Student: The target is a Rieske domain-containing protein from Cohnella: MSEQWNRHEVCAEGELLPGMRKVITIRKQEVVVLNVDGQLYAIQNRCPHMGVPLEYGAVCGTMVPSEPGSHVYGCHNMIIKCPLHGWEYSLESGQNIFALEKVKIRTYKVNVDDNTVYVLTPIR

The starting antibody Fv, numbered sequentially along its heavy (HC) and light (LC) chains, is: VH: EVQLVESGAEVKKPGSSVKVSCMASGGSSDVPNFSWVRQAPGQGLEWMGGIIPVLGVTNYAQKFQGRVTITADASTSTVYMELSSLRSEDTAVYYCARDGLIIDDDTNVYYMAVWGQGTTVTVSS VL: QSALTQPASLSGSPGQSITISCSGSSSFVESNPAVSWYQQHPGKAPKLIIYDDDKRPSGVSDRLSGSKSGTTASLTISGLQAEDEADYYCSSYYSSLNAVFGGGTKLTVL

Predicted structure:
Amino acid sequence: MSEQWNRHEVCAEGELLPGMRKVITIRKQEVVVLNVDGQLYAIQNRCPHMGVPLEYGAVCGTMVPSEPGSHVYGCHNMIIKCPLHGWEYSLESGQNIFALEKVKIRTYKVNVDDNTVYVLTPIR
Amino acid sequence: EVQLVESGAEVKKPGSSVKVSCMASGGSSDVPNFSWVRQAPGQGLEWMGGIIPVLGVTNYAQKFQGRVTITADASTSTVYMELSSLRSEDTAVYYCARDGLIIDDDTNVYYMAVWGQGTTVTVSS
Amino acid sequence: QSALTQPASLSGSPGQSITISCSGSSSFVESNPAVSWYQQHPGKAPKLIIYDDDKRPSGVSDRLSGSKSGTTASLTISGLQAEDEADYYCSSYYSSLNAVFGGGTKLTVL
């Protein structure tokens, strides 16, 4: 059995180099596609709280749980921060990092085929 | 209810700059975006650029890159558009607009909800 | 950025209905973004009349309606009146800071 997906063209692979981002609109959904050190991610471009574009958010790591009295930086380049309030979301899962909020961001599958980057959405 | 009031008409010489202001009053606690749109005599509407004031980010139409600068002053609720190296072709009415936004589960929809009255800029020698 | 295509002019008689089309290039067809419509009377600022393809702001007559078939947007004005004589523009955003307008349609009511 094959899974059925709609493919939405983003750009040529050579047009989305490490550190670059591209925004596409799929009907009424704004999606940002990010190349983070060679890894491609696609997420909703809307911060859940105030609706500001996540394309302007920093990609970074975060402070991870550690022993009392120590501070450990981890998850380098796996986190995007909302540019307004700095809330942190996993690029891979869309989950809020500290679970202090019950919201998450939508993530999309990304495929590269014949040197072209695509975002995939389920066939309705 | 949001209202946008633009600065008064300007007459400028070629090669100079103009800075038009747009003051927002009334309205909600939303995080508004603003656009600048111009219209030469007898011509259509032309999007010049926009700004997200709370983030300080801008984008400009390619035609105006290098000549237009859009800024905002949160303390006065005012957005500015500066166009440099003016030519006679820049004679137009310049509108500011406040964007409306529909956000629900899967959608972002933008539109120009509120418009200023327009500022006439005349460029003549 | 590809401009949106509208007919340059249309005319109709009082009481008739007319429809103004708005379409774009392949990038507009691919993204299929929401469309808004603006009415502009001579010497006046544009006014939003339709957003999100088919929604009317409060205070806009129900004689004005928007629709979208595939990737072509349409503005229909039924029961034409003299006050409908104006310029009409379609517009879309490709992102929060990237908008385009159609070339505009001059509507004459004869």

Tutor: All structures and binding effects here come from computation, not measurement.

Student: The first step changes HC aspartate 104 to tryptophan, aspartate 106 to proline and threonine 107 to tyrosine, plus LC leucine 97 to phenylalanine. On the target, these respectively graze Arg46, touch Gln29 while pairing with Arg106, rest on Lys28, and graze Tyr56.

Tutor: Predicted binding is far weaker. No reliable pose emerges, so the cause is unclear, and the starting design remains our template.

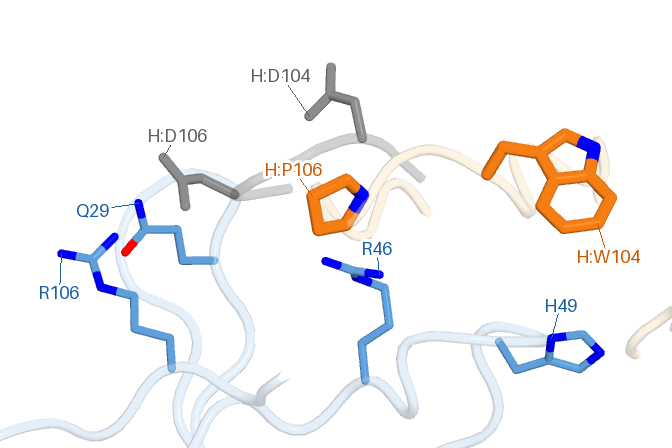
HC aspartate 106 to proline and aspartate 104 to tryptophan, overlaid on the earlier pose near Arg46 and Arg106, with old side chains gray, new ones orange and target residues blue. In every panel, a dashed line is a polar contact in that particular model; the description keeps to bonds found in a majority of the models.

Student: Next come HC isoleucine 52 to valine and leucine 55 to methionine, with LC glutamate 30 to aspartate and aspartate 53 to histidine. The HC pair touches the target's Pro53, Pro83 and Leu84; LC Glu30 skims residues 7–9, and LC Asp53 pairs with its Arg27.

Tutor: They are expected to reduce affinity sharply. Without a dependable pose, no single change can be blamed.

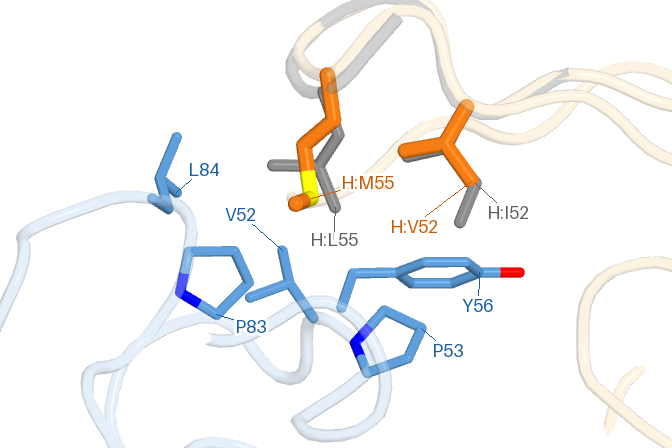
HC leucine 55 to methionine and isoleucine 52 to valine, overlaid on the earlier pose near Pro53, Pro83 and Leu84.

Student: What about HC asparagine 108 to tyrosine, with LC proline 33 to serine and aspartate 53 to tryptophan? HC Asn108 bonds to the target's Lys28 backbone and touches Arg46; LC Pro33 grazes its Thr25 and Arg27, LC Asp53's partner.

Tutor: A large predicted loss, with placement again uncertain. Two new aromatic rings may crowd this polar area.

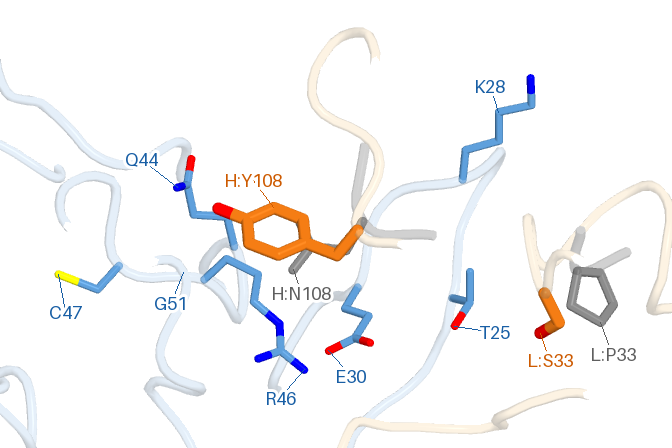
HC asparagine 108 to tyrosine and LC proline 33 to serine, near Thr25, Lys28 and Arg46.

Student: And HC aspartate 105 to proline alone? Its backbone hydrogen-bonds to the target's Arg46.

Tutor: This is expected to be a much weaker binder, with no trustworthy pose. Proline restricts the backbone and lacks an amide hydrogen, which probably upsets this third HC loop.

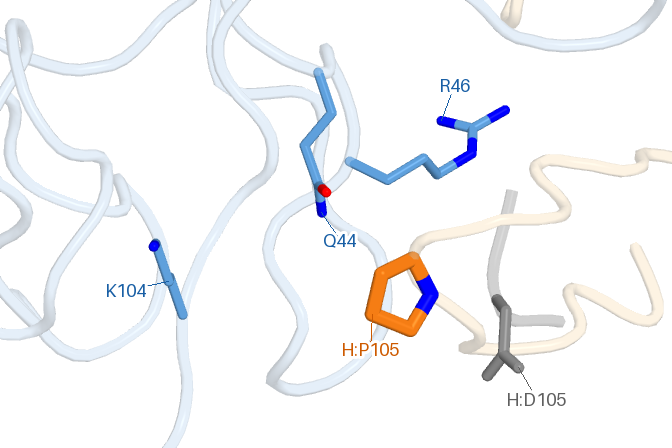
HC aspartate 105 to proline, near Gln44 and Arg46.

Student: Suppose we combine HC leucine 55 to tyrosine, isoleucine 103 to phenylalanine and aspartate 105 to glycine with LC aspartate 53 to phenylalanine. They contact the target's Pro83, Leu84, Arg46 and Arg27.

Tutor: The variant is predicted to bind far more weakly and finds no convincing pose. Every step replacing LC Asp53 fares badly, though never in isolation.

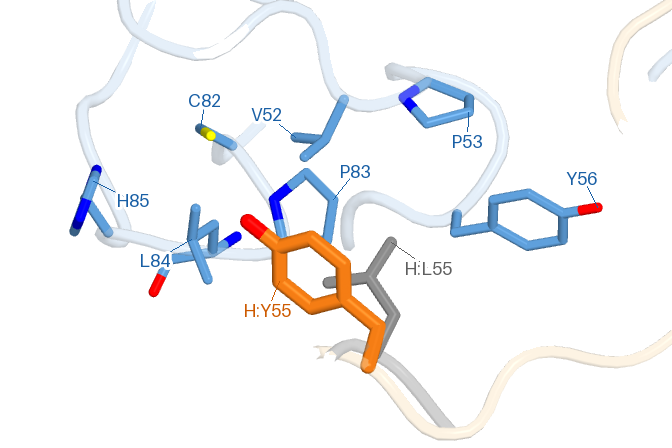
HC leucine 55 to tyrosine, overlaid on the earlier pose near Pro83 and Leu84.

Student: Now HC threonine 107 to serine and tyrosine 110 to leucine, plus LC serine 31 to isoleucine. In order, they touch the target's Lys28, hydrogen-bond to Glu30, and meet Thr25 and the Arg27 backbone.

Tutor: Predicted binding is about unchanged, so the template stays. HC Ser107 and LC Ile31 preserve those contacts, while HC Leu110 trades the target's Glu30 for Arg46. Gains and losses elsewhere may cancel.

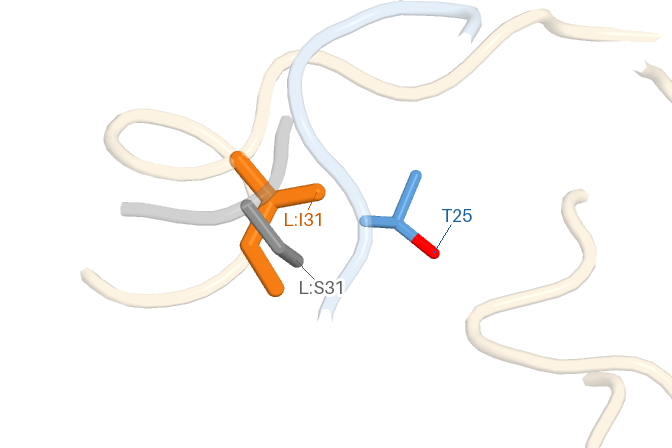
LC serine 31 to isoleucine, beside Thr25.

Student: How about HC isoleucine 103 to tyrosine, aspartate 104 to threonine and asparagine 108 to threonine, with LC asparagine 32 to glycine? All three HC residues reach the target's Arg46, and LC Asn32 bonds to its Arg27.

Tutor: Together they are expected to enhance affinity, and they become the template. HC Tyr103 lies against the target's Arg46, while HC Thr108 keeps the backbone bond to Lys28 and adds Glu30. HC Thr104 and LC Gly32 contribute little contact. Aromatic rings suit arginine, but the credit cannot be divided.

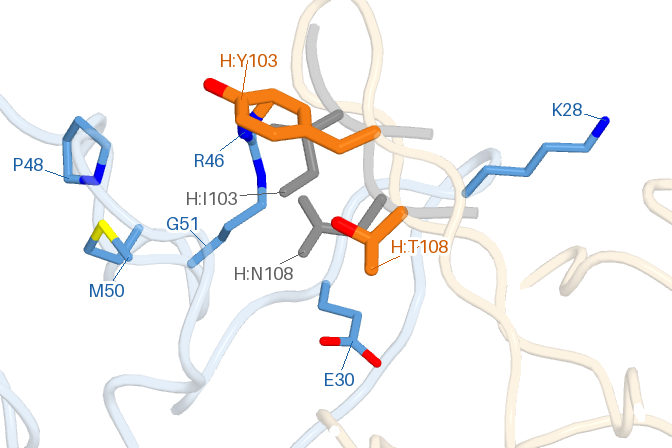
HC asparagine 108 to threonine and isoleucine 103 to tyrosine, near Lys28, Glu30 and Arg46.

Student: Then HC tyrosine 103 to methionine, at that Arg46 contact?

Tutor: Predicted binding is weaker. Methionine still touches the target's Arg46 and even adds Gly51, so tyrosine's flat ring may simply fit better than a flexible chain.

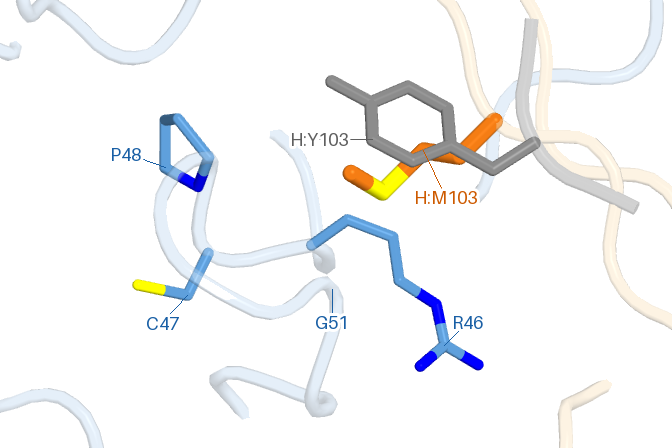
HC tyrosine 103 to methionine, near Arg46 and Gly51.

Student: HC Tyr110 touches and hydrogen-bonds to the target's Glu30. What does tyrosine 110 to arginine do?

Tutor: It brings a predicted gain and joins the template. Arginine forms a salt bridge with Glu30, so charge pairing is the likely reason. LC Gly32 also gains a backbone bond to the target's Lys28, and HC Asp105 regains its bond to Arg46.

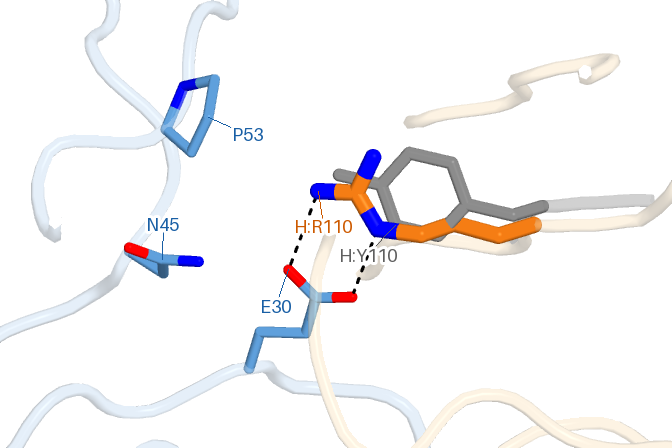
HC tyrosine 110 to arginine, beside Glu30.

Student: Take HC valine 31 to tryptophan and asparagine 33 to threonine, with LC tyrosine 94 to arginine. The first touches the target's Val52, the second nothing steadily, and the third skims Val23 and Thr25.

Tutor: This design is predicted to bind more tightly and becomes the template. HC Trp31 covers the target's Gly51, Val52 and Pro53 and hydrogen-bonds to the Met50 backbone. The other two add no contacts, making tryptophan the plausible, unproven source.

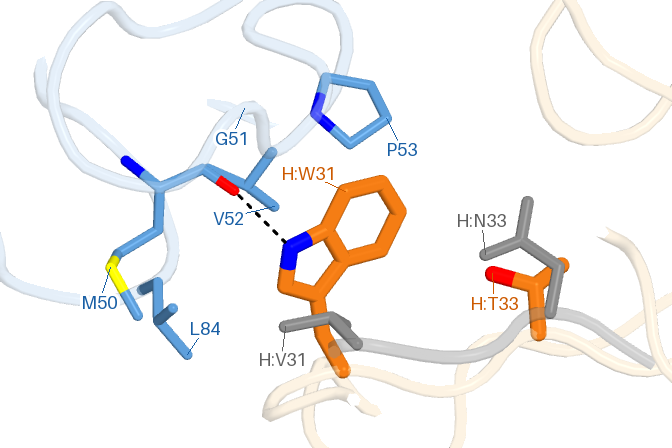
HC valine 31 to tryptophan and asparagine 33 to threonine, near Met50 through Pro53.

Student: What if HC tryptophan 31 to valine accompanies HC leucine 101 to lysine, HC aspartate 105 to glutamate and LC proline 33 to valine? HC Leu101 has no steady partner; the last two meet the target's Arg46 and Thr25.

Tutor: That is expected to reduce affinity. Those two contacts survive, but HC Val31 reaches only the target's Met50 and Val52, without a hydrogen bond. Losing the ring probably matters.

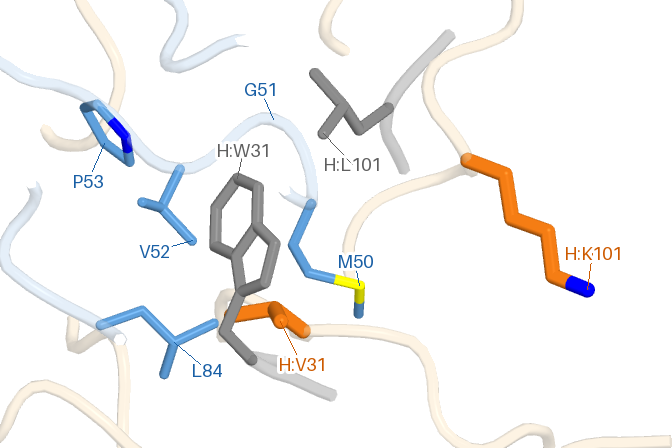
HC tryptophan 31 to valine and leucine 101 to lysine, near Met50 through Pro53.

Student: Consider HC threonine 108 to lysine, with LC proline 33 to lysine and serine 96 to proline. The first two contact the target's Lys28, Glu30 and Thr25; LC Ser96 touches its Pro53 and hydrogen-bonds to Glu55 and Tyr56.

Tutor: Predicted binding is much weaker, and the pose is unresolved. Proline removes serine's hydroxyl, and the lysines might repel the target's Arg27 and Lys28.

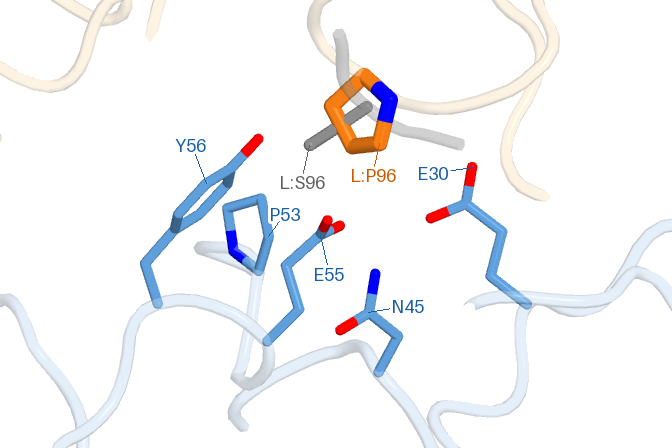
LC serine 96 to proline, near Pro53, Glu55 and Tyr56.

Student: And HC threonine 104 to lysine, aspartate 105 to asparagine and threonine 107 to lysine? The first two backbones bond to the target's Arg46; the third residue touches Lys28.

Tutor: Expect a weaker binder. Both bonds to Arg46 disappear, though the Lys28 contact persists. A more positive loop probably suits this basic surface poorly.

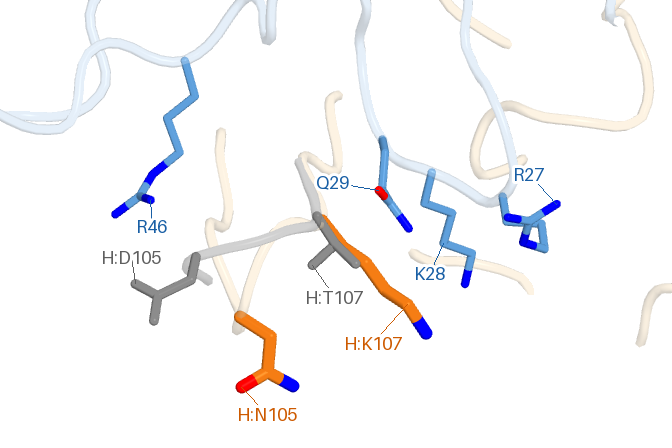
HC threonine 107 to lysine and aspartate 105 to asparagine, near Lys28 and Arg46.

Student: What of HC aspartate 105 to glutamate and aspartate 106 to phenylalanine, plus LC tyrosine 93 to phenylalanine? Their target partners are Arg46, Gln29 with Arg106, and, faintly, Thr25.

Tutor: Predicted affinity holds about level, and the template stands. HC Glu105 keeps the backbone bond. The salt bridge to the target's Arg106 vanishes, suggesting it is dispensable.

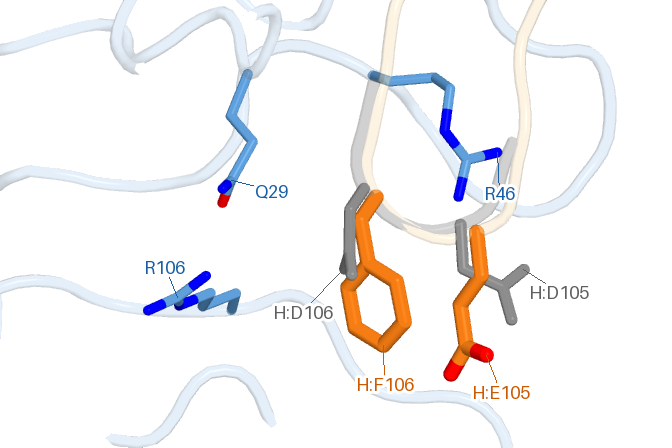
HC aspartate 106 to phenylalanine and aspartate 105 to glutamate, near Gln29, Arg46 and Arg106.

Student: Then HC tryptophan 31 to isoleucine and tyrosine 103 to tryptophan, with LC proline 33 to lysine and leucine 97 to tryptophan? The HC pair covers the target's Arg46 and Met50 through Pro53; the LC pair touches Thr25 and Tyr56.

Tutor: The predicted loss is large. The new tryptophans add contacts with the target's Pro48 and Tyr56, but HC Ile31 touches only Met50. Two backbone bonds to Arg46 go, and HC Arg110 approaches that like charge. These costs apparently dominate.

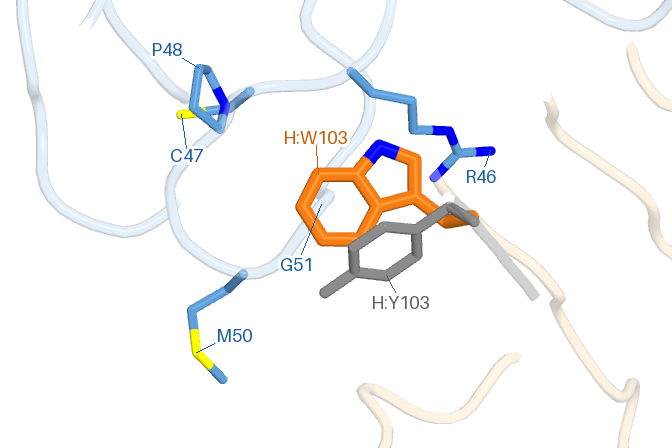
HC tyrosine 103 to tryptophan, near Arg46, Pro48 and Met50.

Student: And LC serine 96 to asparagine alone, where serine meets the target's Pro53, Glu55 and Tyr56?

Tutor: It is predicted to bind far more weakly. Asparagine keeps Pro53 and Tyr56 but loses the Glu55 bond, and LC Gly32 lets go of the target's Lys28. The site seems to need serine's compact hydroxyl.

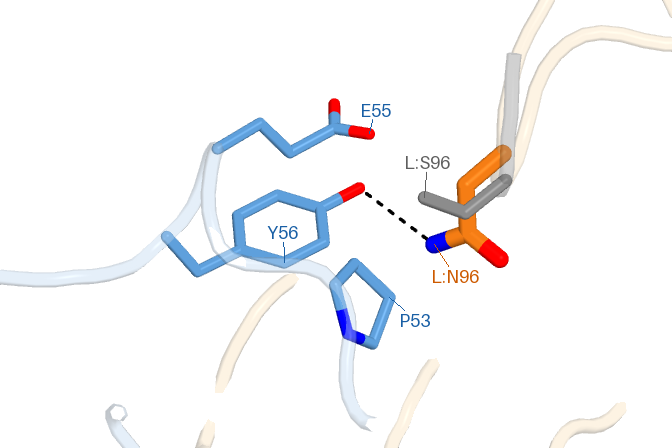
LC serine 96 to asparagine, near Pro53, Glu55 and Tyr56.

Student: Which design comes out best?

Tutor: The template from the tenth step, predicted to bind far more tightly than the start: VH: EVQLVESGAEVKKPGSSVKVSCMASGGSSDWPTFSWVRQAPGQGLEWMGGIIPVLGVTNYAQKFQGRVTITADASTSTVYMELSSLRSEDTAVYYCARDGLIYTDDTTVRYMAVWGQGTTVTVSS VL: QSALTQPASLSGSPGQSITISCSGSSSFVESGPAVSWYQQHPGKAPKLIIYDDDKRPSGVSDRLSGSKSGTTASLTISGLQAEDEADYYCSSYRSSLNAVFGGGTKLTVL

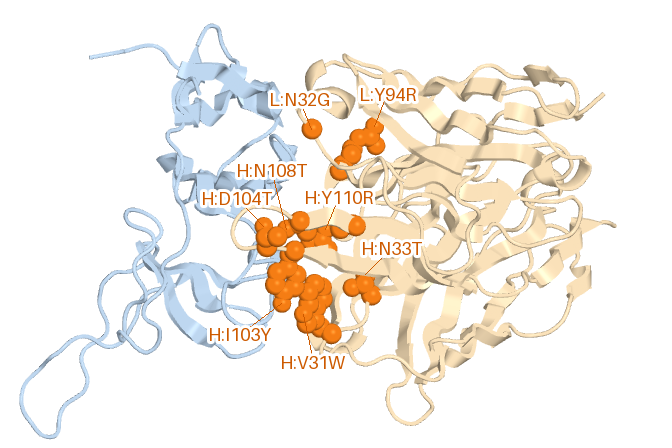
The final complex, with target pale blue, binder pale orange and changed side chains as orange spheres.

Student: So what does this target want?

Tutor: The predictions favor aromatic rings at two sites: HC Trp31 over the target's Met50 through Pro53, and HC Tyr103 against Arg46. They favor HC Arg110 opposite its Glu30, and small LC Ser96 bonding to Glu55 and Tyr56. Around its Arg27 and Lys28, the best design keeps backbone bonds from HC Thr108, LC Ser31 and LC Gly32, plus acidic LC Asp52 and Asp53. Hydrophobic HC Val54 and Leu55 cover its Pro83 and Leu84 patch.

The predictions disfavor proline at HC 105, methionine at HC 103 and asparagine at LC 96. Less certainly, they argue against shrinking HC Trp31 or adding lysines near the target's basic residues.